Designing a minibinder against a Caudoviricetes glutaredoxin

The binder covered a mostly helical surface of a glutaredoxin from Caudoviricetes. A small nonpolar patch beside the target's pair of cysteines ran into a stretch rich in lysine and arginine, with a neighbouring helix and loops completing the site. The 93-residue minibinder lay across it, chiefly using its third and fourth helices. All structures and outcomes here were computed, with effects judged by comparing predicted interfaces, and nothing was measured.

Target sequence: MDSIMSQPYKIIVYSKPACVQCNAVKKWLDERQIAYETFDVTTDDGAEGFAKITGWGYQQVPVTVVRDTESNELVEHFGGNAVTKLLGYFPKDQFPRIKK

Starting binder sequence: SEKEEKLKLFLEALKIAIKEKAIDIEELEKLSEDEFKQKLFDRSSKVAEKYLDAGKISEDEYEAYMDALAEMIDDYSAEKLLKALKEVEKEVQ

This is the structural model for those sequences.
Amino acid sequence: MDSIMSQPYKIIVYSKPACVQCNAVKKWLDERQIAYETFDVTTDDGAEGFAKITGWGYQQVPVTVVRDTESNELVEHFGGNAVTKLLGYFPKDQFPRIKK
Amino acid sequence: SEKEEKLKLFLEALKIAIKEKAIDIEELEKLSEDEFKQKLFDRSSKVAEKYLDAGKISEDEYEAYMDALAEMIDDYSAEKLLKALKEVEKEVQ
């Protein structure tokens, strides 16, 4: 049984270390055990990621990117307050918060 | 308005964090702005999580508090956040 079958979308979070909203997005994903990649736009490797998000018109992080897991097609990207948007991709009944 | 509601939620989240003694204003005053904001968010969000797990707030309320905390802490200067903390602390006493 493929455990990733429960995640229809891949999530990438462009972030930086001193970023409260970045950490809030990551916390929301972590609480629901949703897998995501993160790119630190302040590192050498992150410089290409920063160029990508500025190409879309963003001037700050976080920027959240949603791709279809099977096709890898870009579905949506958005900045700032990601939680409302993420709820549309990861409904609470399928991706509940894990109580500690 | 949406902004007024978010400010109200933010102040409520700060109030419960102060009631639970999760915020030490003197400690926060000594930190850099980045450290101040990160620690304020971490401490306040932890209290909201405790309230959710104890059944004192709903999941919808928890998510609203988390959204308000993240946005308002990010938007406000350390000086403005500190002023808000001191005002809420007076209200709690």
């Amino acid at each position: 049984m493929d455990s990733i079958m429960s995640q229809p979308y891949k999530i990438i979070v462009y972030s930086k270390p001193a970023c409260v909203q970045c950490n809030a997005v990551k916390k929301w994903l972590d609480e629901r055990q949703i897998a995501y990649e993160t790119f630190d736009v302040t590192t050498d490797d992150g410089a290409e990621g920063f160029a990508k998000i500025t190409g879309w018109g963003y001037q700050q992080v976080p920027v959240t990117v949603v791709r279809d897991t099977e096709s890898n097609e870009l579905v949506e990207h958005f900045g700032g307050n990601a939680v409302t948007k993420l709820l549309g991709y990861f409904p609470k009944d399928q991706f509940p918060r894990i109580k500690k | 308005s949406e902004k007024e509601e978010k400010l109200k939620l933010f102040l409520e989240a700060l109030k419960i964090a102060i009631k639970e003694k999760a915020i030490d204003i003197e400690e926060l005053e000594k930190l850099s702005e980045d450290e101040f904001k990160q620690k304020l968010f971490d401490r306040s969000s932890k209290v909201a999580e405790k309230y959710l797990d104890a059944g004192k707030i709903s999941e919808d309320e928890y998510e609203a508090y988390m959204d308000a905390l993240a946005e308002m802490i990010d938007d406000y200067s350390a000086e403005k956040l500190l002023k808000a903390l001191k005002e809420v602390e007076k209200e709690v006493q």

Each trial made one change to the best design so far, which at first was the starting binder.

Trial 1. The change was D to L at position 74, in the binder's fourth helix, where the aspartate rested against the target's Q21. Introducing leucine sharply decreased the predicted affinity. The variant could not be placed reliably on the target, so its contacts were unknown. A bulky, branched hydrocarbon may have fitted poorly beside the polar glutamine.

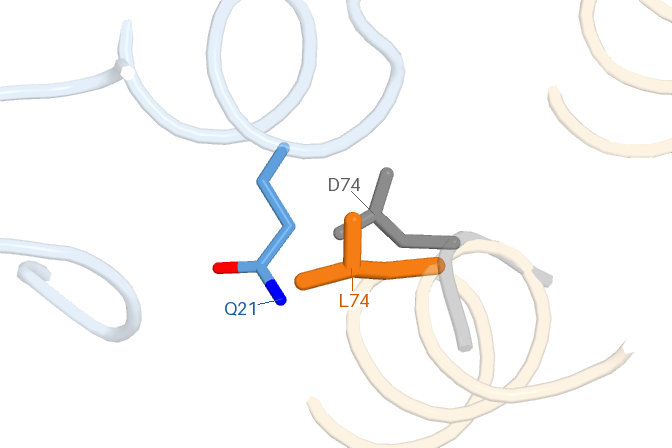
D to L at position 74 near the target's Q21, with the variant laid onto the earlier pose, the old side chain gray, the new one orange and target residues blue. The close-ups each come from a single predicted structure, whose polar contacts are dashed; only those that persist from model to model count as bonds in the text.

Trial 2. Next came F to I at position 41, in the third helix, where the binder's ring lay against the target's V20 and A24. Given isoleucine, the variant was expected to fall far short of the best design so far. No trustworthy binding arrangement emerged. Isoleucine is also hydrophobic, but it is shorter and branches near the backbone, so it probably could not cover the patch as a flat ring did.

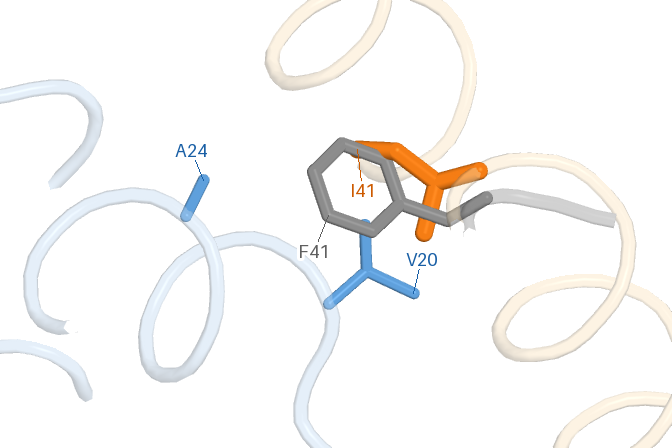
F to I at position 41, with the target's V20 and A24.

Trial 3. This was A to G at position 70, in the fourth helix, whose methyl group sat against the target's Q21. Carrying glycine, the complex appeared less stable in the prediction. G70 only grazed the target's V20 and Q21, although the binder's D74 picked up V20. Removing the methyl likely cost some packing, and glycine also tends to loosen a helix.

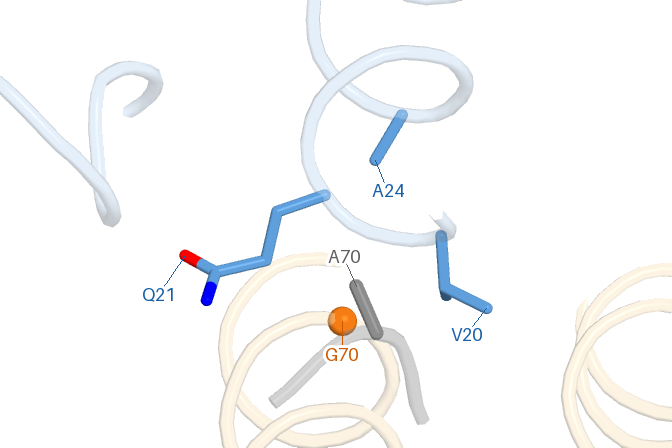
A to G at position 70, with the target's V20, Q21 and A24.

Trial 4. The change was K to M at position 37, a third-helix lysine that just brushed the target's V20. Predicted binding with methionine worsened greatly, and the complex could not be modelled with confidence. So light an original contact did not explain so large a loss.

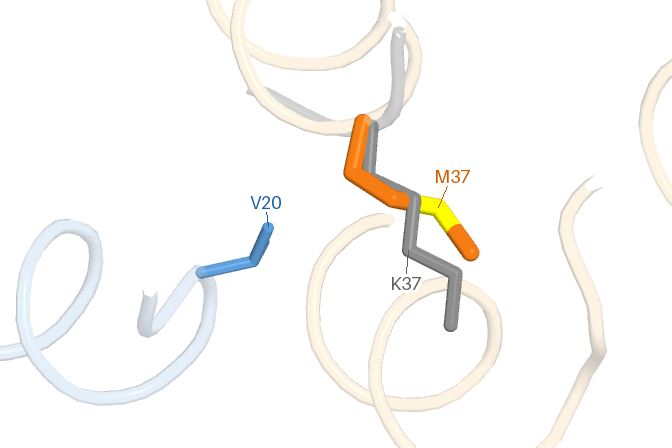
K to M at position 37 near the target's V20, with the variant laid onto the earlier pose.

Trial 5. Here it was A to I at position 70, again the binder's alanine against the target's Q21. Modelled engagement of the target waned. The isoleucine reached both Q21 and A24, and the binder's Q38 gained a hydrogen bond to the backbone of the target's A18. However, the binder's I73 left the target's V20, and its D60 lost a salt bridge to the target's K92. With glycine also unfavourable, I inferred a close fit in which a methyl filled the space and extra bulk shifted the helix.

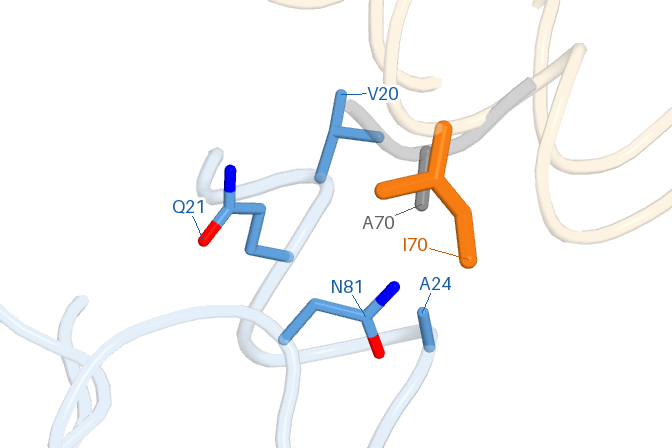
A to I at position 70, with the target's V20, Q21, A24 and N81.

Trial 6. The change was F to L at position 41, the binder's ring on the target's V20 and A24. Computed binding was much weaker, again without a dependable pose. Leucine branches farther from the backbone than isoleucine yet fared similarly, suggesting that the ring's size and flatness mattered beyond its hydrophobicity.

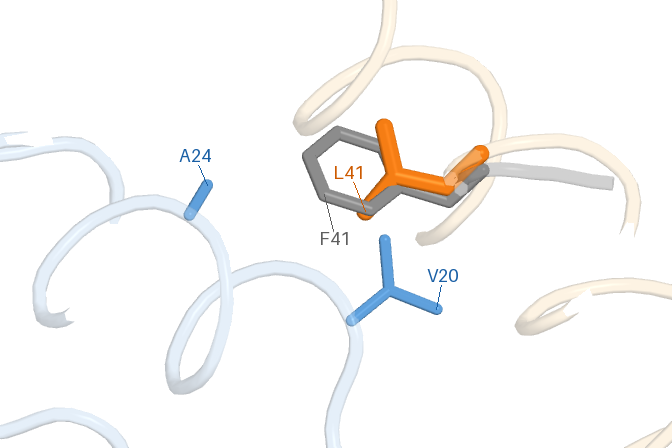
F to L at position 41, with the target's V20 and A24.

Trial 7. Next was D to N at position 75, a fourth-helix residue with no consistent hold on the target. Introducing the amide left predicted affinity essentially unchanged. N75 came only into glancing contact with the target's Q21, so the charge at this edge position apparently mattered little. The aspartate was kept.

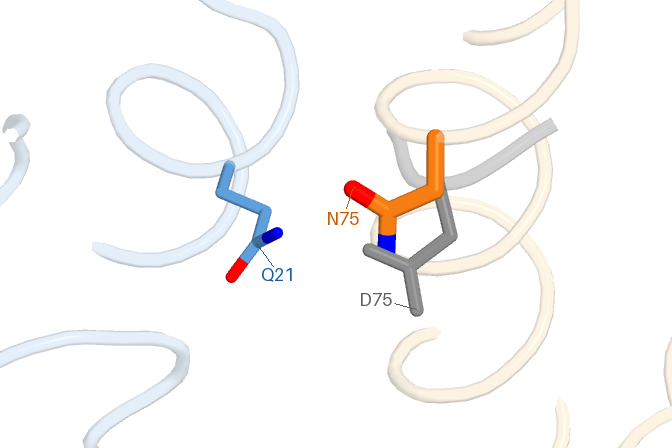
D to N at position 75, with the target's Q21.

Trial 8. This was D to E at position 53, in the third helix, where the aspartate formed a salt bridge with the target's R97 and leaned on its K99. Given glutamate, the variant was expected to roughly equal the best design so far. The salt bridge survived, the K99 contact went, and the binder's F41 gained contact with the target's N23. The flexible arginine could presumably meet an acid of either length. The change was not carried forward.

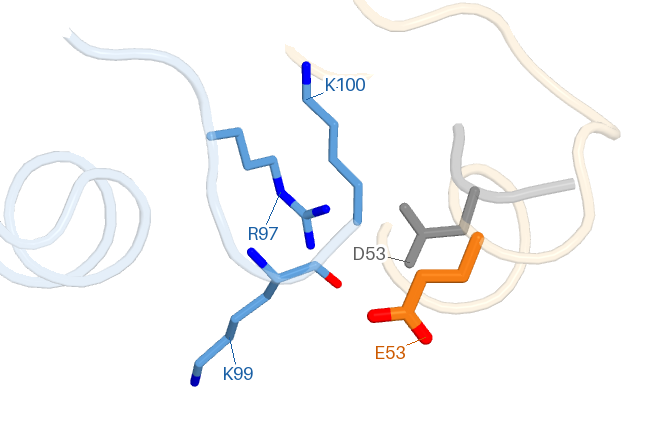
D to E at position 53, with the target's R97, K99 and K100.

Trial 9. The change was E to Y at position 49. This third-helix glutamate formed salt bridges with the target's K27 and K100, while lying close to the like charge of its E31. Carrying tyrosine, the modelled complex appeared far less stable, and its arrangement was uncertain. Any relief from repulsion was probably outweighed by losing the ion pairs and putting a large ring among charged side chains.

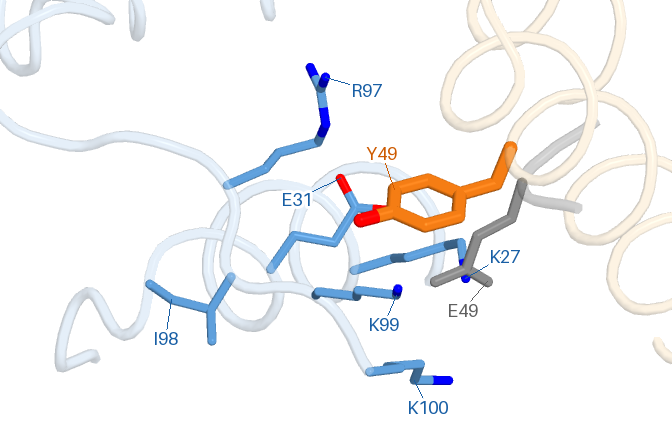
E to Y at position 49, with target residues including K27, E31, R97 and K100.

Trial 10. Then came F to R at position 41, replacing the binder's ring over the target's V20 and A24. Predicted binding with arginine worsened severely, leaving no credible pose to inspect. A charge would be poorly accommodated on this nonpolar patch, but since the aliphatic replacements also fared badly, the loss of the ring was the likelier common cause.

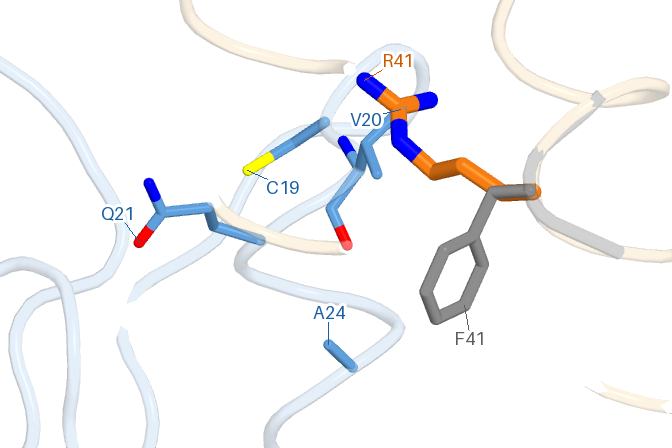
F to R at position 41 near the target's C19, V20, Q21 and A24, with the variant laid onto the earlier pose.

Trial 11. This was Y to N at position 62, in the fourth helix, where the tyrosine lay against the target's E31 and hydrogen-bonded to it. Predicted engagement persisted at about the same level. N62 made no lasting contact, while the binder's D74 gained packing on the target's V20 and hydrogen bonds to the backbone of V20 and Q21. Either those gains compensated or the tyrosine had contributed little. The tyrosine stayed.

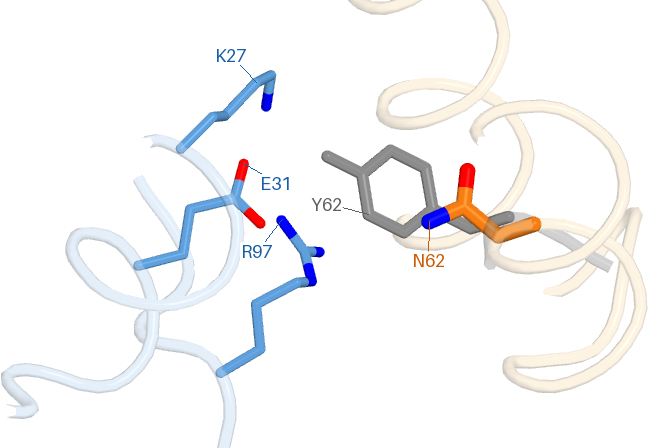
Y to N at position 62, with the target's K27, E31 and R97.

Trial 12. The change was Q to M at position 38, a third-helix glutamine that only skimmed the target's C19, V20 and N23. Computed binding was tighter, and this became the best design so far. M38 settled against the target's A18, C19 and V20. Methionine has about the reach of glutamine without the polar tip, which likely let it extend the nonpolar contact beside the binder's F41.

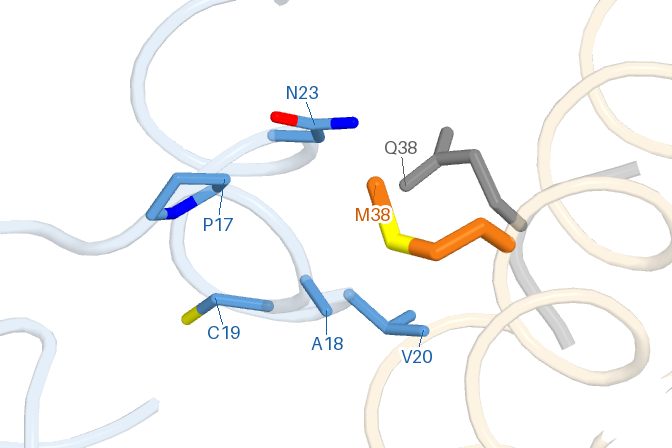
Q to M at position 38, with the target's P17, A18, C19, V20 and N23.

Trial 13. With M38 in place, the change was L to A at position 52, where the third-helix leucine pressed on the target's R97. Introducing alanine increased the predicted affinity, and it was carried forward. A52 scarcely reached the target's R97 and K99, but R97 now formed a salt bridge with the binder's E59 and lay against its Y62. The binder's E49 switched a salt bridge from R97 to the target's K100. The smaller side chain seemed to give the arginine room to find better partners.

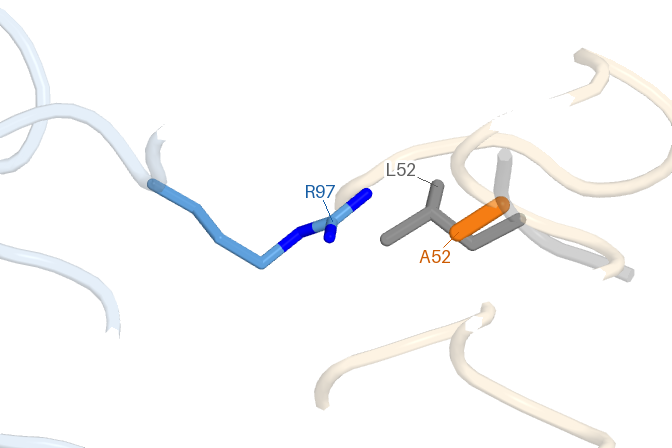
L to A at position 52, with the target's R97.

Trial 14. Next was D to M at position 67, in the fourth helix, where the aspartate hydrogen-bonded to the target's N81. Given methionine, the variant was expected to about match the best design so far. M67 made only light contact with the target's N81, V83 and T84, perhaps enough to offset the lost hydrogen bond. The aspartate was retained.

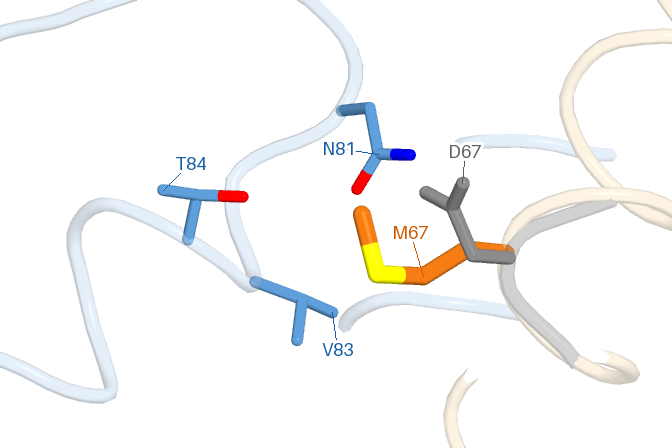
D to M at position 67, with the target's N81, V83 and T84.

Trial 15. This was D to A at position 74, the binder's aspartate against the target's Q21. Carrying alanine, the predicted complex appeared about as stable as the best design so far, and the change was not adopted. A74 just grazed the target's V20 and Q21. Although leucine had been tried on an earlier design, the comparison suggested that its bulk had been the problem, more than the loss of the acid.

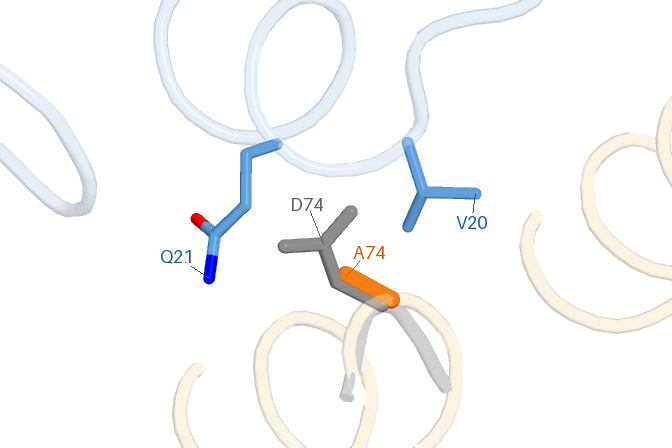
D to A at position 74, with the target's V20 and Q21.

Trial 16. The change was E to A at position 63, a fourth-helix glutamate in a salt bridge with the target's R32. Predicted binding with alanine improved, and the change was kept. A63 packed against the target's V83. Elsewhere the binder's K6 gained a hydrogen bond to the target's N81, its M38 took over from F41 against the target's N23, and its E49 came to rest on the target's R97. The salt bridges from the binder's E49 and D60 to the target's K100 and K92, respectively, were lost. A small nonpolar side chain probably let the helix sit closer to V83, which outweighed the exposed ion pairs given up.

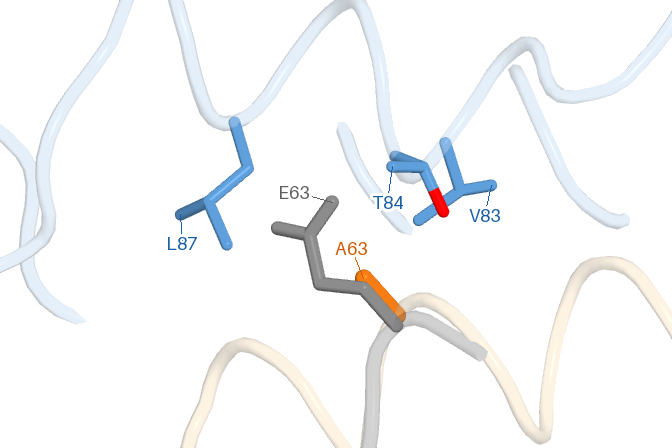
E to A at position 63, with the target's V83, T84 and L87 and the old binder laid onto the new pose.

The best design overall came from trial 16 and combined Q to M at position 38, L to A at position 52 and E to A at position 63. It was predicted to bind far better than the starting design, with a confidently modelled interface.

Final binder sequence: SEKEEKLKLFLEALKIAIKEKAIDIEELEKLSEDEFKMKLFDRSSKVAEKYADAGKISEDEYAAYMDALAEMIDDYSAEKLLKALKEVEKEVQ

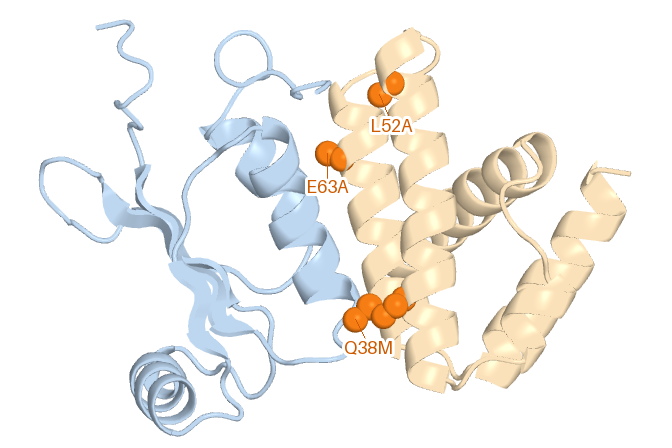
The whole final complex, with the target pale blue, the binder pale orange and the side chains that differ from the start as orange spheres.

For this target, the predictions favored nonpolar cover over its A18, V20 and A24, supplied by phenylalanine at binder position 41 and methionine at 38. They favored alanine at three places: 70 against the target's V20 and Q21, 63 against its V83, and 52 near its R97. Acids suited the basic stretch, with the binder's E49 pairing with the target's K27, an aspartate or glutamate at 53 with R97, and E59 with R32 and R97. The binder's M66 also lay against the target's A24, K27, W28 and V83, though neither it nor E59 was varied. Binder positions 62, 67 and 75 tolerated the replacements tried, and 74 accepted either aspartate or alanine. The predictions argued against giving up the ring at 41, shrinking or enlarging the alanine at 70, and placing leucine at 74, tyrosine at 49 or methionine at 37.